A protein surface that mixes charges, nonpolar side chains and exposed backbone poses a chemical problem: a binder must fit its shape while compensating for the water stripped from its polar groups. The surface examined here belonged to bacterial small ribosomal subunit protein uS8. All structures and binding effects described were computed by a predictive model, not measured in a laboratory.

Target sequence: MSMTDPLGDMLTRIRNGQRARKSSVAAPASRFRKSVLDVLVREGYIRGYEEVEVRKGVSELKIELKYHEGEPVISQIARVSTPGRRVYSGAKALPRVYNGLGISILSTPRGVMSDFEARQANVGGEVLCKVF

Starting minibinder, 70 residues: MLEELVEKLIELFRSMGYEVSVLREDGIIYIRVPGRQLYRILDDGTVITKEFGAKPIPLEEFIEYVEREQ

Backbone model:
Amino acid sequence: MSMTDPLGDMLTRIRNGQRARKSSVAAPASRFRKSVLDVLVREGYIRGYEEVEVRKGVSELKIELKYHEGEPVISQIARVSTPGRRVYSGAKALPRVYNGLGISILSTPRGVMSDFEARQANVGGEVLCKVF
Amino acid sequence: MLEELVEKLIELFRSMGYEVSVLREDGIIYIRVPGRQLYRILDDGTVITKEFGAKPIPLEEFIEYVEREQ
Repeated sequence: MSMTDPLGDMLTRIRNGQRARKSSVAAPASRFRKSVLDVLVREGYIRGYEEVEVRKGVSELKIELKYHEGEPVISQIARVSTPGRRVYSGAKALPRVYNGLGISILSTPRGVMSDFEARQANVGGEVLCKVF
Repeated sequence: MLEELVEKLIELFRSMGYEVSVLREDGIIYIRVPGRQLYRILDDGTVITKEFGAKPIPLEEFIEYVEREQ
């Protein structure tokens, strides 16, 4: 786990859970991480998540992983912009992910959204991760 | 012929209660179905979606698959 990249930590837990064929994984809760999970849910990459208080004042996200006929829906999930090197893109410069077979997730002035959503809203932002 | 099949798929998803949004860009039709998946429809009449491991499927075959789910 990166001490300075909580999003990267969550993405790693998702990736490892998919490889191990787990039904769910846990990650520390935050508003930012929930925003990324919301994109994953609406784009069909995970089944959902719930916030669970594991002790007073401390919450975790229980992330429900998604499979289709026994195969993980997420094949690859990778951090793009990191605390050590930020990556930005404008709406018109957004590259297709895996030749249009995947998505990227961006943090924009209008919220955290997929590259598809960002293109439609004509906004750019920080490219957080790519998902295939 | 392709556009007719695309419209059929869109109407099928909507009849099932889904919201559907469509983007046409560079000869590719992207159909987003929040709560289900993203579908990329190519000019050659194939559909690509993570529901089938990103393997190309004929659009007519995919429509039949969705119809059987009802």

The starting design had no reliably modelled position on the target. Each variant was built from, and compared with, the running best.

Regarding p.Leu23Phe in the binder's first strand and p.Glu51Leu in a loop, the variant was predicted to bind more loosely. Both mutations added nonpolar surface, but the binder's placement remained uncertain, so contacts could not explain the decline.

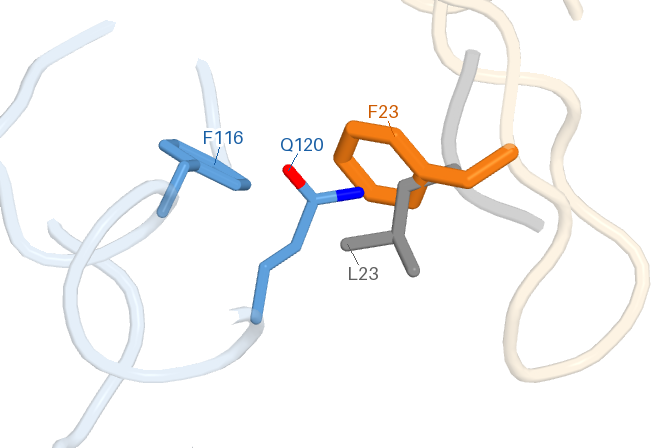
The p.Leu23Phe site with target Phe116 and Gln120, showing the old side chain in gray, the new one in orange and target residues in blue. The close-ups each come from a single predicted structure, whose polar contacts are dashed; only those that persist from model to model count as bonds in the text.

With p.Arg40Tyr in the third strand and p.Lys50Phe in a loop, predicted binding was reduced. Aromatic rings replaced positive charges, but neither design docked convincingly, and the mutations' separate effects were unresolved.

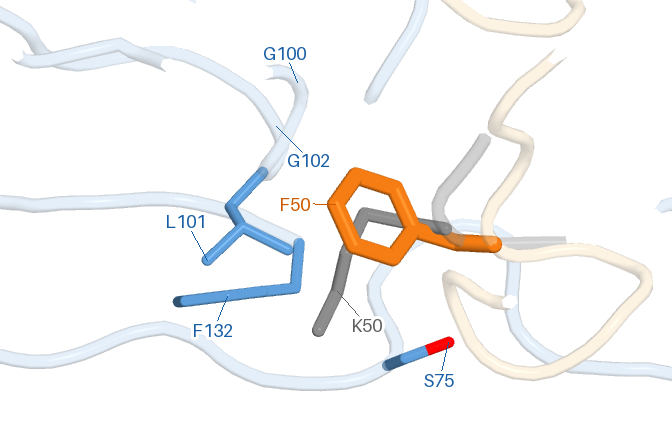
The p.Lys50Phe site with target Ser75, Leu101 and Phe132, the old binder superimposed on the new pose.

For the loop mutations p.Pro34Thr and p.Gln37Leu, computed binding improved on the running best. A defined complex emerged, with binder Thr34 against target Arg42 and binder Leu37 against target Tyr45 and Val73. Leucine plausibly suited this nonpolar patch better than glutamine, and removing proline may have relaxed the loop, although neither change was tested alone. Both were carried forward.

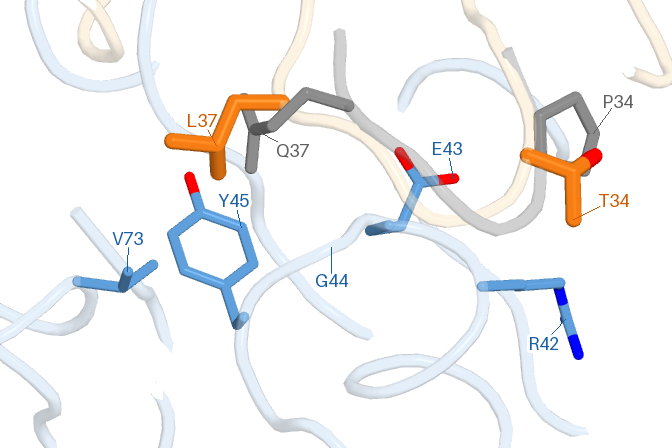
The p.Gln37Leu and p.Pro34Thr sites with target Arg42, Tyr45 and Val73.

The first-strand variant p.Leu23Gln was predicted to bind far more loosely. Binder Leu23 had rested on target Phe116, and with glutamine the binder lost its defined placement. In this sequence background, the nonpolar contact was apparently hard to spare.

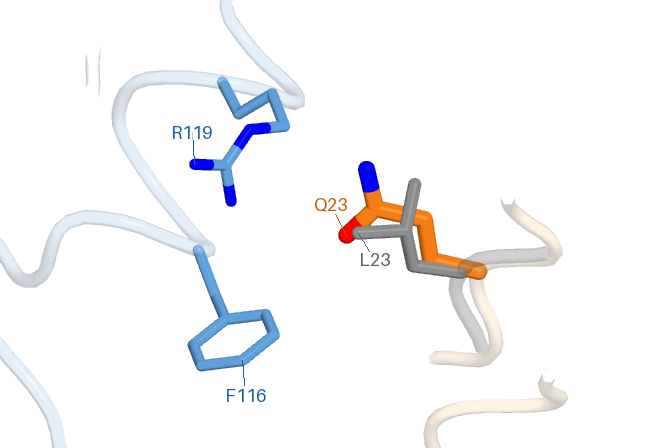
The p.Leu23Gln variant overlaid on the earlier pose, with target Phe116 and Arg119.

With p.Gly35Pro applied, modelled binding was greatly reduced. The loop backbone at binder Gly35 had formed hydrogen bonds with the target's Arg42 backbone and with its Lys66. Proline lacks an amide hydrogen and restricts backbone angles, either of which could explain why no reliable complex remained.

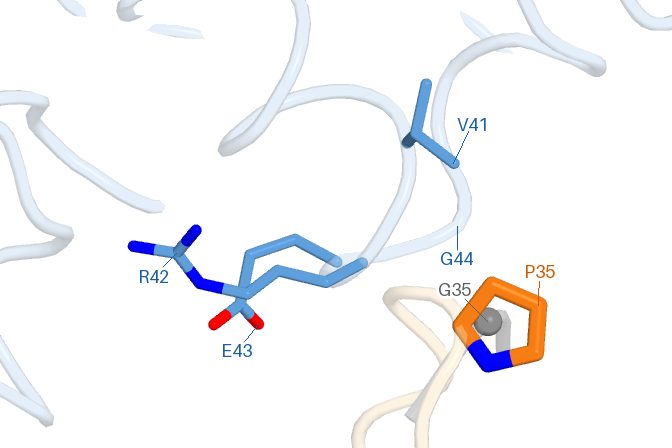
The p.Gly35Pro variant overlaid on the earlier pose, with target Val41 through Gly44.

For p.Arg32Lys in the second strand, predicted binding persisted essentially unchanged. Binder Arg32 had formed salt bridges with target Glu43 and Glu117 and lain against Phe116 and Glu117, close to the like charge of target Arg42. Lysine kept the Glu43 bridge and Phe116 contact, lost Glu117, and replaced the unfavorable approach to Arg42 with a hydrogen bond to its backbone. Binder Ser21 also settled against Phe116. Gains and losses seemingly balanced, and arginine was retained.

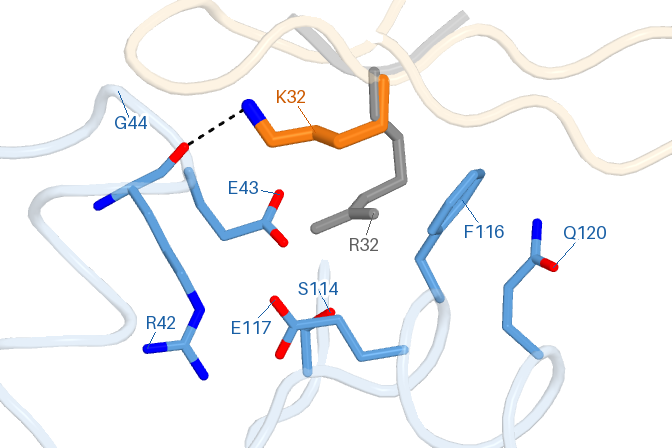
The p.Arg32Lys site with target Arg42, Glu43, Phe116 and Glu117.

As for the loop mutation p.Lys50Tyr, the variant was expected to bind much more loosely. Binder Lys50 had donated hydrogen bonds to target Ser75 and the backbones of Val73 and Phe132, while lying along Phe132. A rigid phenol probably could not replace an ammonium group among these clustered acceptors, and the binder's position became uncertain.

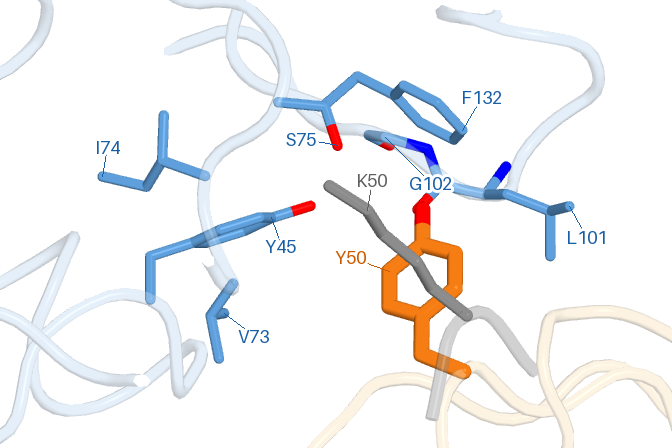
The p.Lys50Tyr variant overlaid on the earlier pose, with target Val73, Ser75 and Phe132.

With p.Arg32Ala in the second strand, computed binding fell sharply, and no dependable docking remained. Alanine offered neither a charge for target Glu43 and Glu117 nor a long stem for Phe116. Given the tolerance of lysine, this position appeared to need a long, positive side chain.

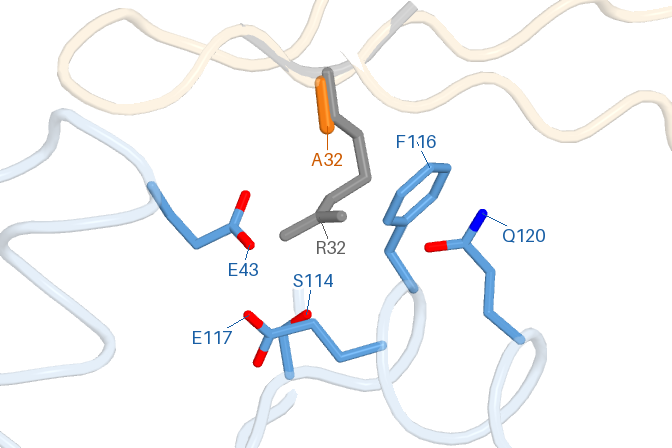
The p.Arg32Ala site with target Glu43, Phe116 and Glu117.

For p.Ser21Met in the first strand, predicted binding improved. Binder Ser21 had only grazed target Gln120, whereas methionine lay against both Gln120 and Phe116, and binder Arg32 gained close contact with target Glu43. The longer, flexible, nonpolar side chain probably covered the aromatic ring better. This variant became the running best.

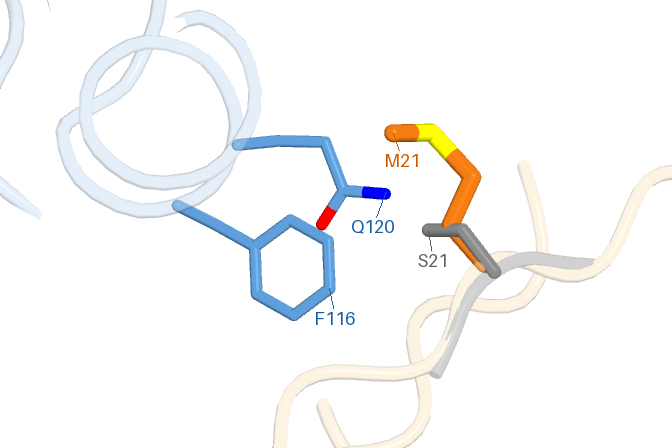
The p.Ser21Met site with target Phe116 and Gln120.

The loop variant p.Leu38Pro was modelled as binding more loosely. Leucine had contacted target Phe116, while proline met Leu101 instead. Binder Met21 lost its packing with target Gln120, as did binder Arg32 with target Glu43. These losses apparently outweighed both the new contact and the separation of Arg32 from target Arg42.

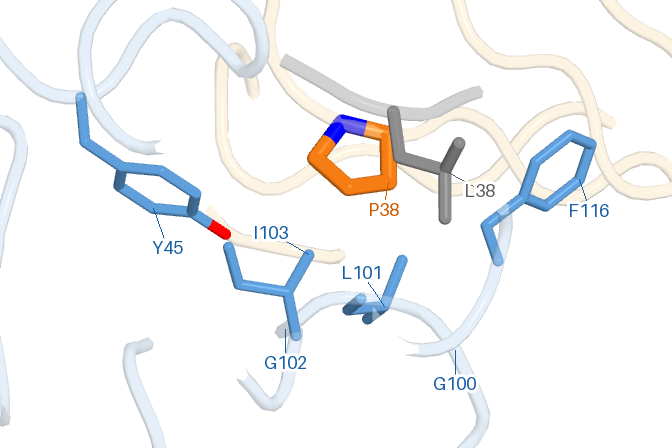
The p.Leu38Pro site with target Tyr45, Leu101 and Phe116.

With p.Leu23Gln applied to the binder now carrying Met21, predicted binding was greatly enhanced. Leucine had simply rested on target Phe116. Glutamine preserved that contact, lay against Arg119, and formed hydrogen bonds with target Arg96, Arg119, Gln120 and the Phe116 backbone. The mutation was carried forward.

Only Met21 distinguished this variant from the earlier, strongly unfavorable p.Leu23Gln variant. Methionine, two positions away on the same face of the strand, may have taken over the nonpolar anchoring at Phe116, allowing the amide to engage the surrounding polar groups.

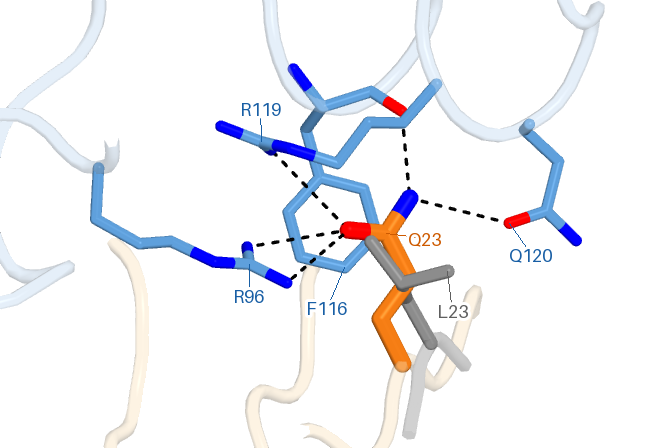
The p.Leu23Gln site with target Arg96, Phe116, Arg119 and Gln120.

For p.Arg40Lys in the third strand together with p.Thr49Val in a loop, computed binding deteriorated severely. Lysine kept arginine's hydrogen bond to the target Asn99 backbone but shifted its packing from Asn99 to Leu101. Binder Thr49 had brushed Leu101, whereas valine made no consistent contact. Binder Gln23 also lost its hydrogen bond to target Arg119. These modest changes did not fully explain so large a decline, and neither mutation could be singled out.

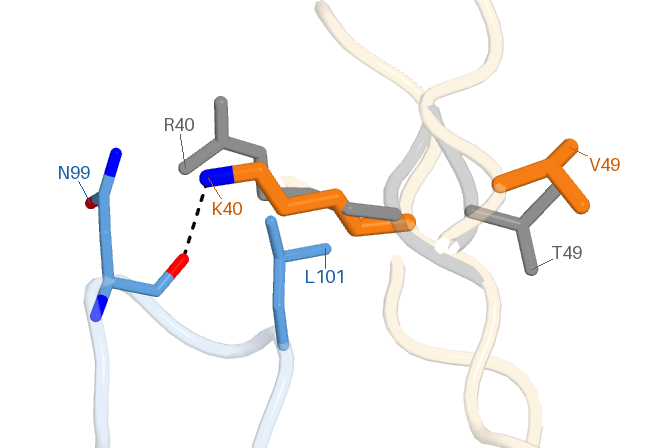
The p.Arg40Lys and p.Thr49Val sites with target Asn99 and Leu101.

Regarding p.Leu38Pro on the binder now carrying Gln23, the prediction was looser binding. The loop residue again exchanged target Phe116 for Leu101, and binder Arg32 again lost its packing with target Glu43 and its proximity to Arg42. Binder Tyr30 also came away from Phe116, suggesting that proline disturbed the wider arrangement around that ring.

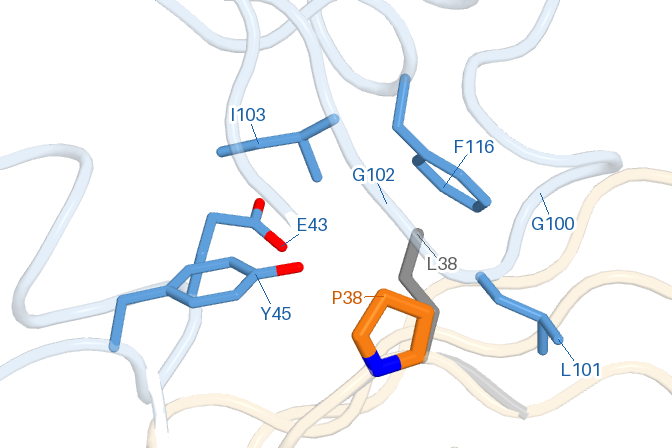
The p.Leu38Pro site with target Glu43, Leu101 and Phe116.

With p.Val33Tyr in the second strand, modelled binding was greatly reduced. Valine had made only marginal contact with target Arg42, yet the variant could not be placed reliably. Lost contacts did not explain this; the bulky ring may have distorted the strand or the adjoining loop.

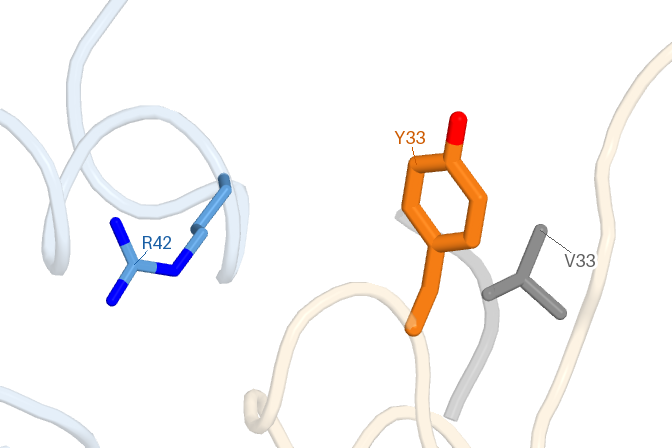
The p.Val33Tyr variant overlaid on the earlier pose, with target Arg42.

For p.Asp43Pro, expected binding stayed about level with the running best. Neither residue at this binder loop position engaged the target consistently, which probably explained the tolerance. Aspartate was retained.

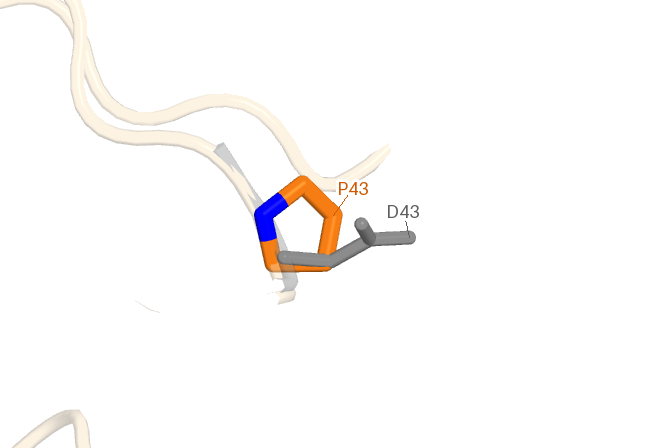
The p.Asp43Pro site, with no target residue near enough to be drawn.

The variant combining p.Val33Ser in the second strand with p.Glu51Asn in a loop was predicted to bind far more loosely. The complex became undefined, leaving no assurance of the hydrogen bond between the binder's Glu51 backbone and target His68. Because asparagine could in principle keep a backbone bond, a structural role for the strand-favoring Val33 was plausible, but the mutations were not separated.

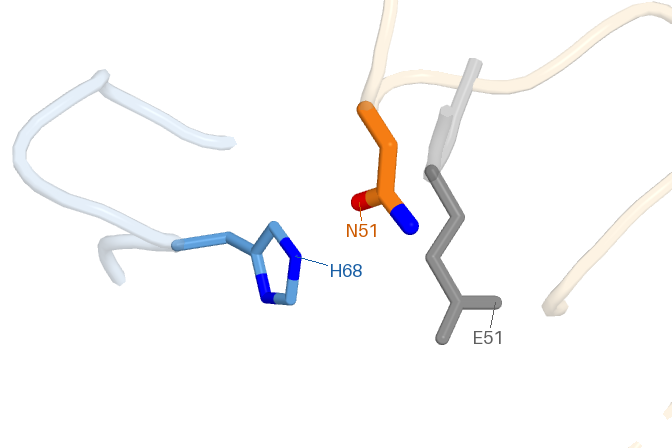
The p.Glu51Asn site with target His68.

The best design overall carried p.Ser21Met, p.Leu23Gln, p.Pro34Thr and p.Gln37Leu. It was predicted to bind far better than the starting design, through a confidently modelled interface.

Final sequence: MLEELVEKLIELFRSMGYEVMVQREDGIIYIRVTGRLLYRILDDGTVITKEFGAKPIPLEEFIEYVEREQ

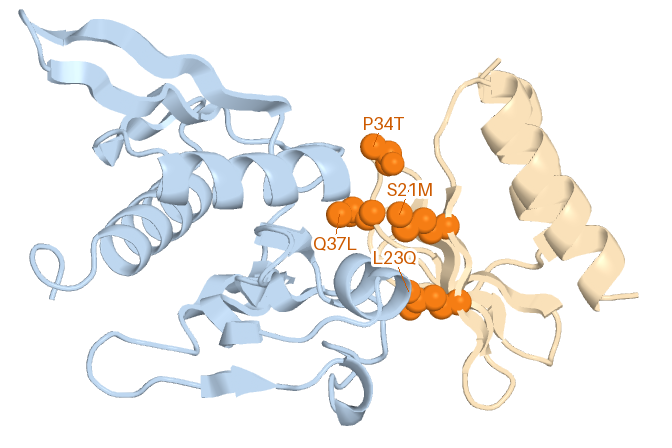
The whole final complex, with the target in pale blue, the binder in pale orange and side chains differing from the start as orange spheres.

Taken together, the predictions favored a binder that surrounded target Phe116 while satisfying the polar groups nearby. Binder Met21, Tyr30 and Leu38 supplied nonpolar cover, and the Gln23 amide engaged target Arg96, Arg119 and Gln120, although it helped only with Met21 present. Binder position 32 called for a long cation, arginine or lysine, facing target Glu43. In the adjacent loop, the favored arrangement placed Thr34 and Gly35 against target Arg42 and nonpolar Leu37 on target Tyr45 and Val73, while binder Lys50 supplied a flexible donor to target Ser75 and nearby backbone. Further contacts, none tested in isolation, paired binder Glu25, Arg40, Ile48 and Glu51 with target Arg96, Asn99, Leu101 and His68, respectively.

The predictions disfavored proline at binder positions 35 and 38, alanine at 32, and tyrosine at 33 or 50. They also argued for preserving Val33 despite its slight contact, and for leaving the Arg40 and Thr49 pair intact, since even conservative changes made there together were costly.